# Design review: a minibinder for a HicB family antitoxin

The target is a toxin-antitoxin system HicB family antitoxin.

Target sequence: MAVERKKILLRLDPAVHDALARWAADDLRSTNAQIEYLLRRALADAGRLPSGVSKQRRPGRPPKENPDE

Starting binder sequence: SNPYRNRRYRMRRGGTNYNVTVEIDDDNLWLNITPTNDGGEPVIVILDISDDDDADEVIEMIREVDGLAEDLKEVAAAAVEAFFAQ

Backbone model:
Amino acid sequence: MAVERKKILLRLDPAVHDALARWAADDLRSTNAQIEYLLRRALADAGRLPSGVSKQRRPGRPPKENPDE
Amino acid sequence: SNPYRNRRYRMRRGGTNYNVTVEIDDDNLWLNITPTNDGGEPVIVILDISDDDDADEVIEMIREVDGLAEDLKEVAAAAVEAFFAQ
Repeated sequence: MAVERKKILLRLDPAVHDALARWAADDLRSTNAQIEYLLRRALADAGRLPSGVSKQRRPGRPPKENPDE
Repeated sequence: SNPYRNRRYRMRRGGTNYNVTVEIDDDNLWLNITPTNDGGEPVIVILDISDDDDADEVIEMIREVDGLAEDLKEVAAAAVEAFFAQ
């Protein structure tokens, strides 16, 4: 039952968009990829990033300093 | 990895030129519509395409985006058509 499709519209201040585009180019990303990266980082920093997103390994996994116990 | 995952298009509508980037990231299609004239506001549209949508289905979703101006819908539709024709 996939009748409701998510549609998101973002309106950006041109100066903000320009800044994002320059930042993305410096990091070899598209502007769109840069925006998603920054949103994911902000969500993670706020503790609001869902744990299943992108299957990324999160910091804080127990270190492997002493694997033999 | 496909080097054509994103594409940039130049479109004209209503006397305004737009740069449109179409990009797929997992199950989302991103449209970045940036007017090349001073004073225009960039618009980004993100669509859920998890159902193996074709160009016609994506264009129909664009027509249903609340708050998107009609000329931007036409610009977006043209870019999607070109992207899926690759």

All structures and binding effects here are computed predictions, not measurements.

## The pairing strand and the loop beside target R11

Round 1 applies I44A/G67Y to the starting design, the initial reference. Binder I44, on strand 4, pairs its backbone with target L10 and rests against that residue, while the backbone of loop residue G67 hydrogen-bonds to target R11. Relative to the reference, the pair is predicted to strongly disfavor complex formation and is dropped. The variant has no reliable placement on the target. Alanine may remove needed hydrophobic bulk, or tyrosine may crowd the loop.

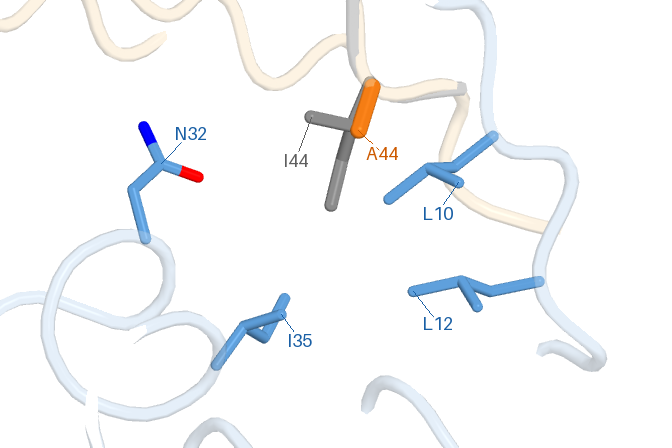
I44A, overlaid on the earlier pose near target L10, L12, N32 and I35, with the old side chain gray, the new one orange and target residues blue. In every panel, a dashed line is a polar contact in that particular model; only those that persist from model to model count as bonds in the text.

Round 2 tries G67D/L68K, changing the same glycine and a neighbor that only grazes target L9 and R11. This sequence is predicted to bind about as tightly, so the reference stays. Binder D67 lies against target L9 and forms a salt bridge with target R11, while K68 finds no lasting partner. Strand 4 trades some side-chain contacts for others, so gains and losses may cancel.

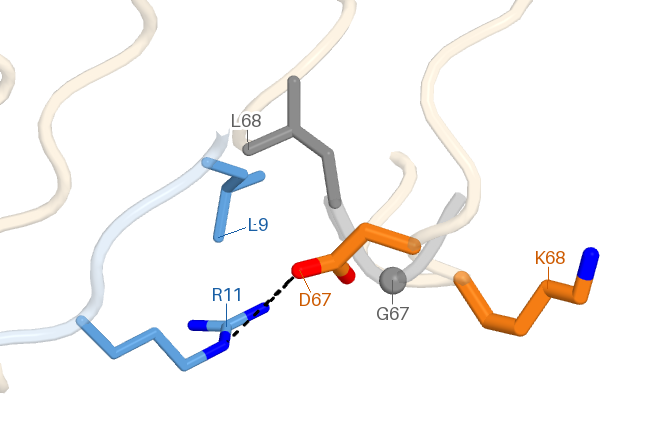
G67D/L68K beside target L9 and R11.

## The sheet facing target S30 and N32

Round 3 makes E23I/V45L. Binder E23, on strand 2, hydrogen-bonds to target S30, and V45, on strand 4, brushes target I8 and L9. The computed verdict is reduced binding, and neither edit is kept. No dependable bound arrangement emerges. An isoleucine side chain cannot hydrogen-bond, which is a plausible cause, though V45L may contribute.

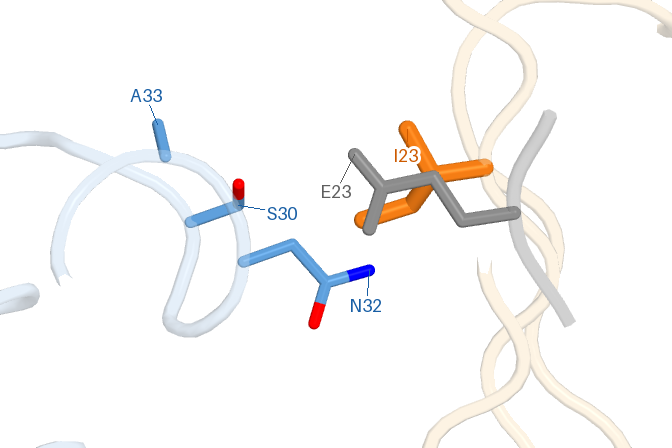
E23I with target S30, N32 and A33.

Round 4, E23L/D53V, replaces the same glutamate along with binder D53, a loop residue salt-bridged to target R5. The pair appears detrimental to predicted binding and is set aside. Where this variant sits is uncertain, but both edits put hydrocarbon where an acid had a polar partner, and either loss could matter.

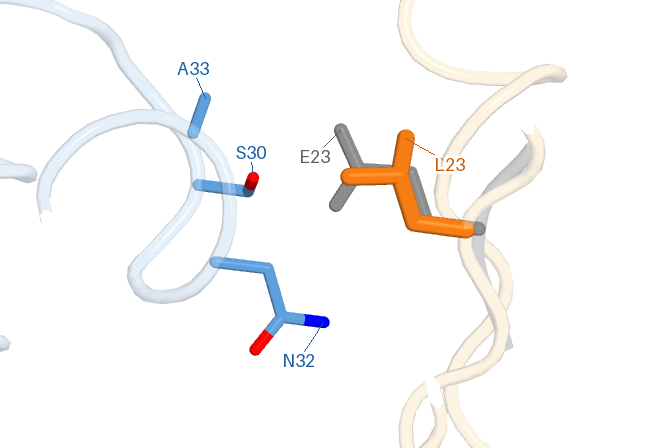
E23L, overlaid on the earlier pose, near target S30, N32 and A33.

Round 5 tests N32R/I44L. Binder N32, on strand 3, hydrogen-bonds to target H17 and target N32, and binder I44 lies against target L10. In the model, the edits seem to disfavor complex formation, so the reference holds. The complex is too uncertain to read contacts from. Arginine may be too long for the asparagine's site, and leucine lacks the beta branching that suits isoleucine to a strand.

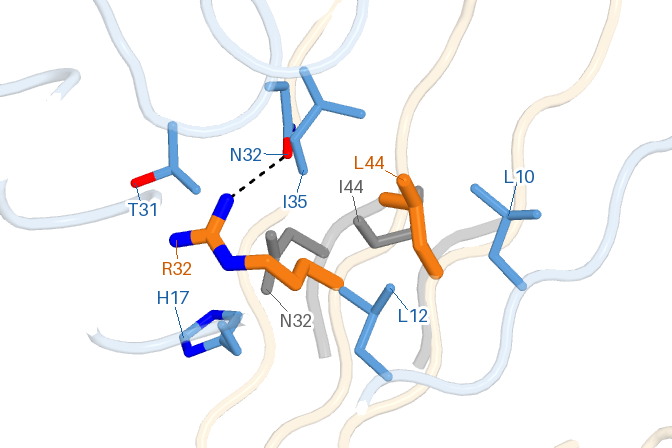
N32R/I44L among target L10, L12, H17, T31, N32 and I35.

Round 6 makes N6M/R8T on strand 1, where binder N6 skims target S30 and binder R8 has no persistent contact. The sequence is predicted to bind more tightly and becomes the reference. M6 and T8 engage the target no more than their predecessors. Elsewhere, binder D48 gains a hydrogen bond to the backbone of target K6, and binder D51 lets go of target R5. The contacts do not explain the gain; threonine might steady the strand, or losing an arginine might suit this basic target.

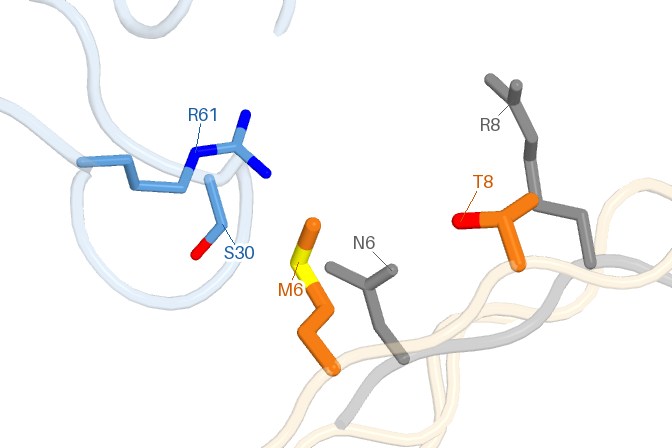
N6M/R8T with target S30 and R61.

## Strand 4 and its flanks

Round 7 introduces I46H/D48F. Binder I46 pairs backbones with target I8 and nestles against it. Binder D48 hydrogen-bonds through its backbone to target R5 and holds target K6 by backbone pairing and side-chain contacts, including a salt bridge. The predicted verdict is greatly reduced binding, and the edits are discarded. No trustworthy placement results. Both edits plausibly mismatch their surroundings, with a polar ring facing isoleucine and a nonpolar ring facing lysine.

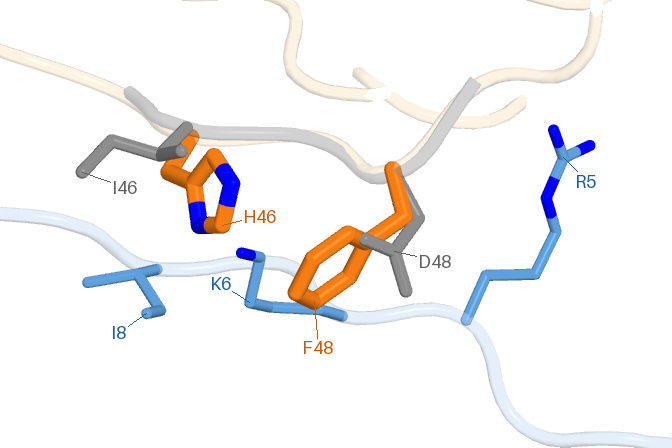
I46H/D48F, overlaid on the earlier pose, beside target R5, K6 and I8.

Round 8 makes D25L/L72E. Binder D25, on strand 2, has only a glancing contact with target R57, and L72, in helix 2, has no stable partner on the target. The pair appears highly beneficial to predicted binding and enters the reference. L25 settles against target N32 and A33, E72 forms a salt bridge with target R11, and binder D26 now bridges to target R40, although it also nears the like-charged target E36. Added nonpolar contact with the target helix and a new charge pair probably both help, but their shares cannot be separated.

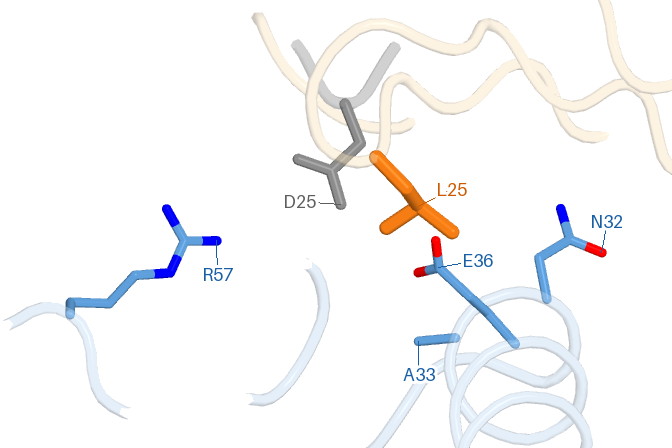
D25L with target N32, A33, E36 and R57.

Round 9 tries L47F/A69E. Binder L47, on strand 4, leans on target K7, and loop residue A69 just reaches target R11. The edits seem to leave modelled complex formation about unaffected and are not adopted. F47 still meets target K7, but binder M61, E64 and V65 lose their packing against it, and E69 stays marginal. The ring may simply replace contact that its neighbors supplied.

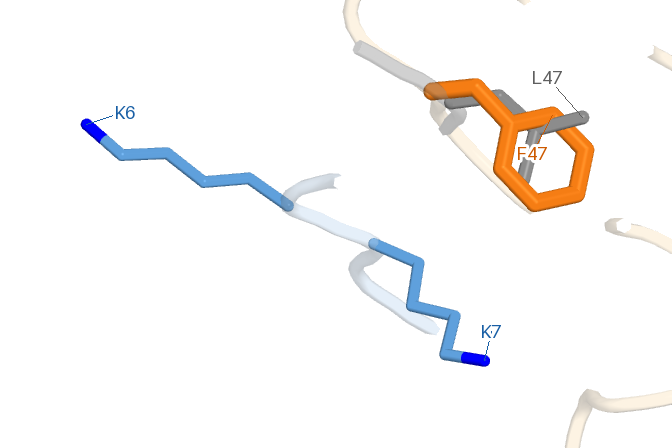
L47F near target K6 and K7, with the old binder overlaid on the new pose.

Round 10, N32Y/D66A, changes the binder asparagine that bonds to target H17 and N32, plus a loop aspartate at the edge of target L9. This sequence is predicted to bind far more loosely and is dropped. Y32 keeps a hydrogen bond to target H17 and presses against target H17, T31 and N32, but the bond to target N32 disappears, as does binder L68's contact with target L9. Together with round 5, this suggests that the site prefers a small polar residue, though neither round isolates it.

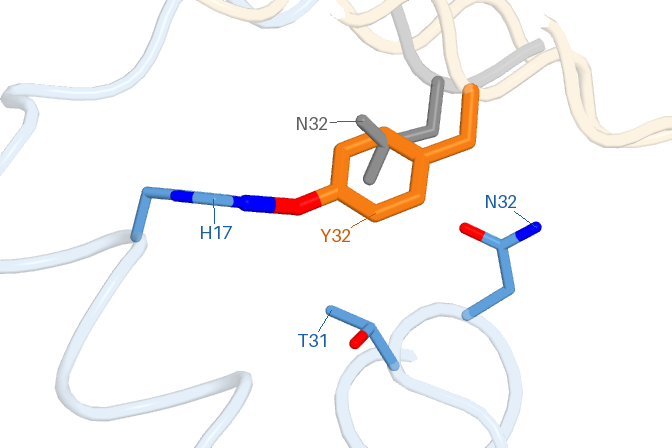
N32Y beside target H17, T31 and N32.

Round 11 tests D26K/I46L. Binder D26, in a loop, is salt-bridged to target R40 and close to target E36, while binder I46 sits against target I8. The computed verdict is reduced binding, leaving the reference in place. L46 keeps the same kinds of contact with target I8, whereas K26 puts a positive charge beside target R40. Turning attraction into repulsion is the more visible explanation, but leucine's shape may also carry a cost.

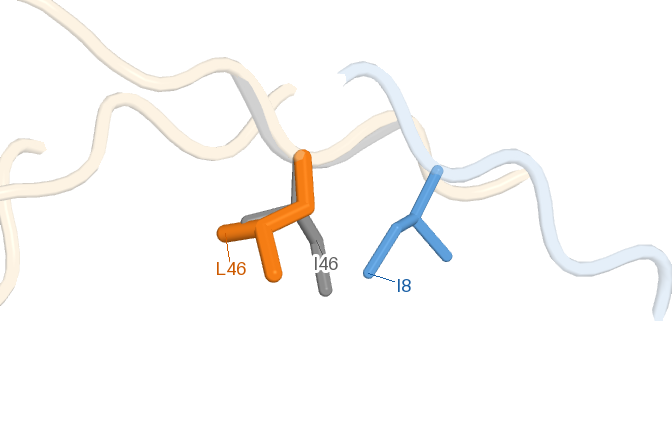
I46L next to target I8.

Round 12 makes V45L/I46F, where binder V45 lightly contacts target I8 and I46 pairs with it. The edits appear strongly detrimental to predicted binding and are not kept. L45 reaches target L9, and F46 retains the pairing and packing with target I8. However, binder D26 loses its bridge to target R40, and binder W30 and E64 lose packing against target I35 and K7, respectively. Extra bulk on the strand may shift the surrounding interface.

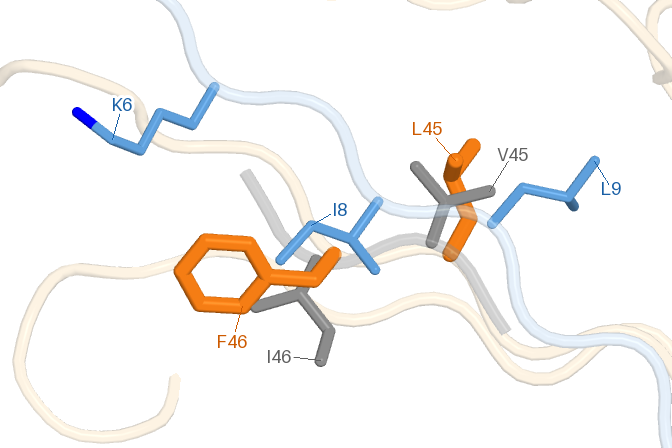
V45L/I46F with target K6, I8 and L9.

## Around target H17 and along the paired strands

Round 13 applies M6T/T34G. Binder M6 grazes target S30, and T34, on strand 3, grazes target H17. Relative to the reference, the pair is predicted to strongly disfavor complex formation and is rejected. Neither new residue holds a contact, although binder E23 and I44 gain packing against target N32 and L10, respectively. These small changes do not account for the drop; glycine may destabilize the binder's sheet.

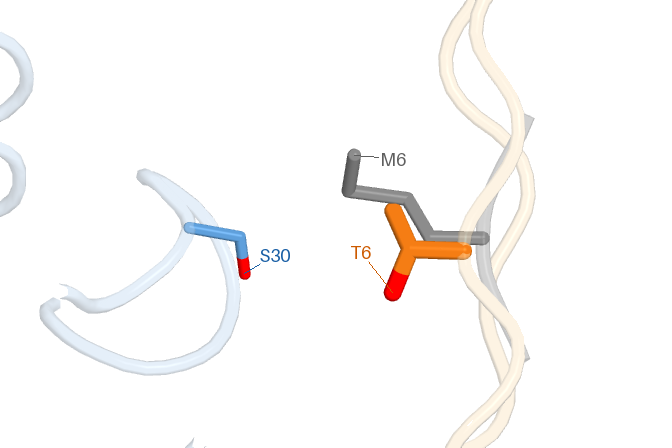
M6T near target S30.

Round 14 edits both ends of strand 4 with P42A/D48E. Binder P42 pairs backbones with target L12 and touches target P14 and H17, while D48 engages target R5 and K6. The sequence is predicted to bind more tightly and becomes the reference. A42 keeps its predecessor's contacts except target P14. E48 adds packing against target R5 and a hydrogen bond to the backbone of target K6. Binder E41 and I44 move against target L12, while V43 and L68 leave target L9. The longer acid may reach better, and removing proline may relax the strand, but neither edit is tested alone.

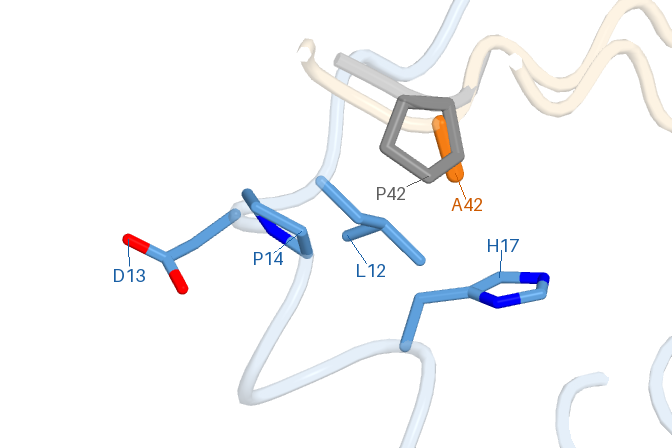
P42A with target L12, D13, P14 and H17.

Round 15 tries D26Q/E72H. In this reference, binder D26 sits near the like-charged target E36, and E72 bridges to target R11. The modelled verdict is reduced binding, so both acids stay. Q26 hydrogen-bonds to target R40, but H72 has no steady partner, and packing against target R11 and L12 thins. Losing the salt bridge probably outweighs any relief of repulsion.

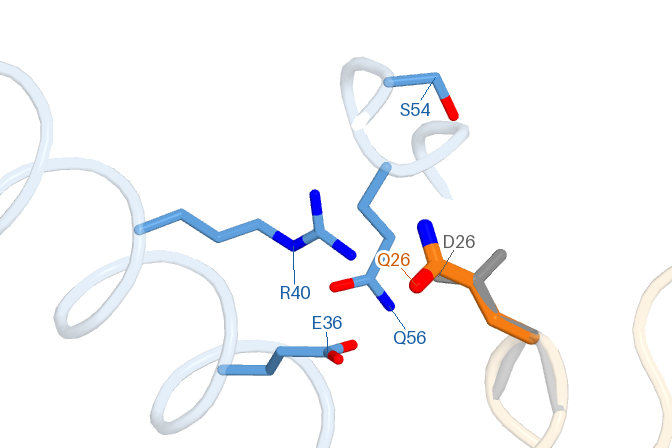
D26Q near target E36, R40, S54 and Q56, with the old binder overlaid on the new pose.

Round 16 makes I44F/I46E. These binder isoleucines pair backbones with target L10 and I8, and their side chains meet target L12 and I8. The pair appears severely detrimental to predicted binding and is discarded. Backbone pairing survives, and F44 spreads across target L12, H17, T31, N32 and I35. E46 lies against the nonpolar target I8 and close to the acidic target E36. That charge is a likely liability, and the ring may crowd its site despite its wider reach.

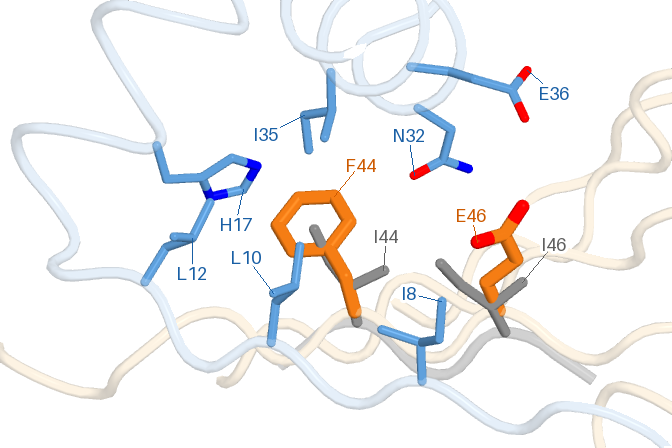
I44F/I46E among target I8, L10, L12, H17, N32, I35 and E36.

## The rim of the interface

Round 17 tests I49R/E64R. Binder I49, in a loop, brushes target R5, and E64, in helix 1, lies against target K7 in a salt bridge. The edits seem to leave predicted complex formation essentially unaffected, and the reference stays. R49 remains peripheral, R64 only skims target K7, and binder M61 loses its contact with that lysine. This salt bridge may contribute little, perhaps because it is exposed to water.

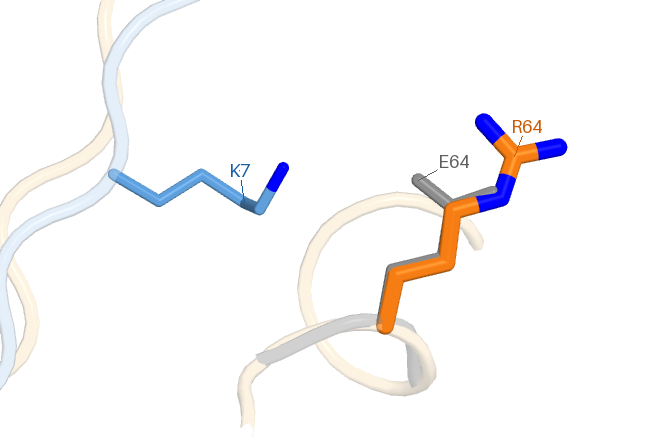
E64R beside target K7, with the old binder overlaid on the new pose.

Round 18 introduces E23L/A69D. Binder E23 now hydrogen-bonds to target S30 and N32, while A69 lies at the fringe of target R11. The sequence is predicted to bind far more loosely and is dropped. It has no reliable bound arrangement, as in rounds 3 and 4. Loss of the glutamate's hydrogen bonding is the likely common cause, although a second edit accompanies it each time.

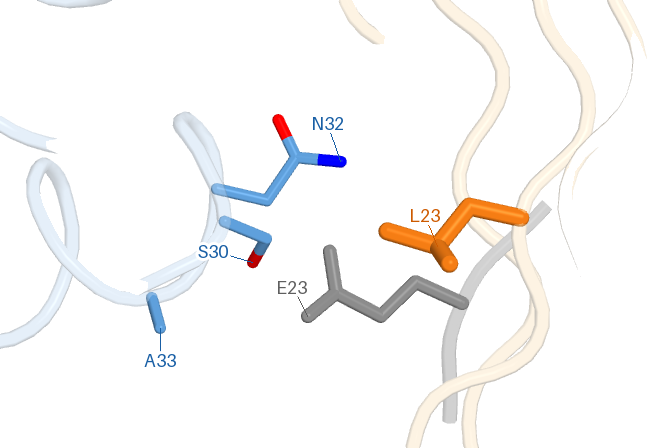
E23L with target S30, N32 and A33.

Round 19 makes G39F/V43I. Binder G39, in a loop, scarcely reaches target P14, and V43, on strand 4, rests on target R11. The computed verdict is roughly unchanged binding, and the edits are not carried forward. F39 and I43 repeat the old contacts, so their added bulk probably buries little more of the target.

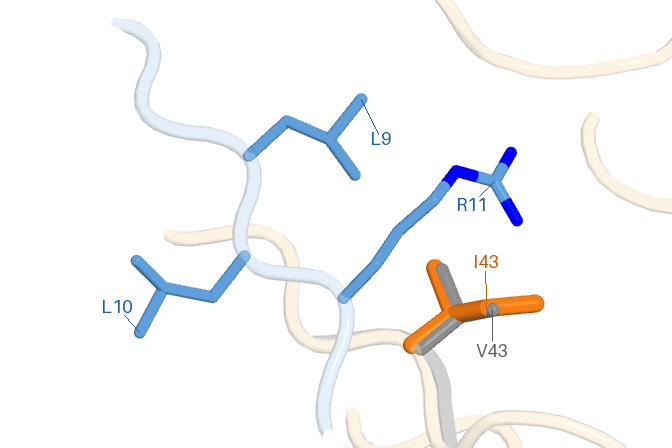
V43I beside target L9, L10 and R11.

## The whole interface

The best design is the reference from round 14. It carries N6M/R8T/D25L/P42A/D48E/L72E and is predicted to bind far better than the start, with a confidently modelled interface.

Final binder sequence: SNPYRMRTYRMRRGGTNYNVTVEILDDNLWLNITPTNDGGEAVIVILEISDDDDADEVIEMIREVDGLAEDEKEVAAAAVEAFFAQ

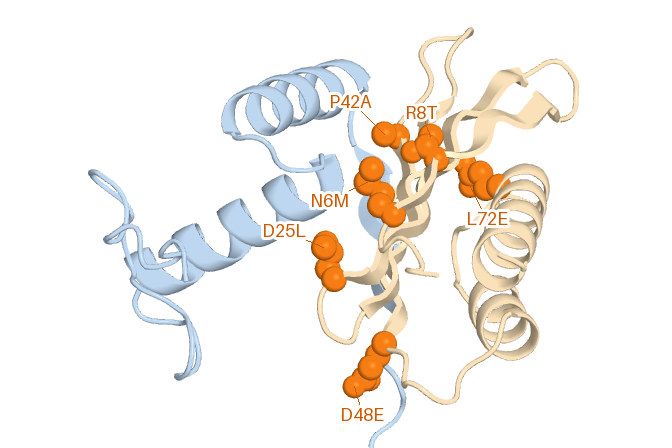
The final complex, with the target pale blue, the binder pale orange and side chains that differ from the start as orange spheres.

The predictions favor a binder strand paired along target K6 to L12 through binder positions 42, 44, 46 and 48. Because edits come in pairs, preferences at single positions are inferences. Isoleucine suits 44 and 46, where every replacement, whether smaller, aromatic, polar or simply leucine, accompanies weaker predicted binding. Alanine at 42 together with glutamate at 48 suits the strand's ends.

Facing target H17 and S30 to E36, the predictions favor glutamate at binder 23 and asparagine at binder 32 for hydrogen bonds, and leucine at 25 for nonpolar contact beside binder W30, which is never varied. Acids at binder 53 and 72 complement target R5 and R11, and aspartate at 26, near target R40, fares better than lysine. Binder L47, M61, E64 and V65 surround target K7, though the charge at 64 seems dispensable. Binder M6, T8 and T34 belong to the favored design despite making little direct contact.

The changes to avoid are hydrophobic residues at binder 23, large residues at 32, charge or rings at 46, glycine at 34 and loss of the acid at 72. Extra contact alone is a poor guide: aromatics at 32 and 44 touch more of the target, yet both appear in designs predicted to bind much more weakly.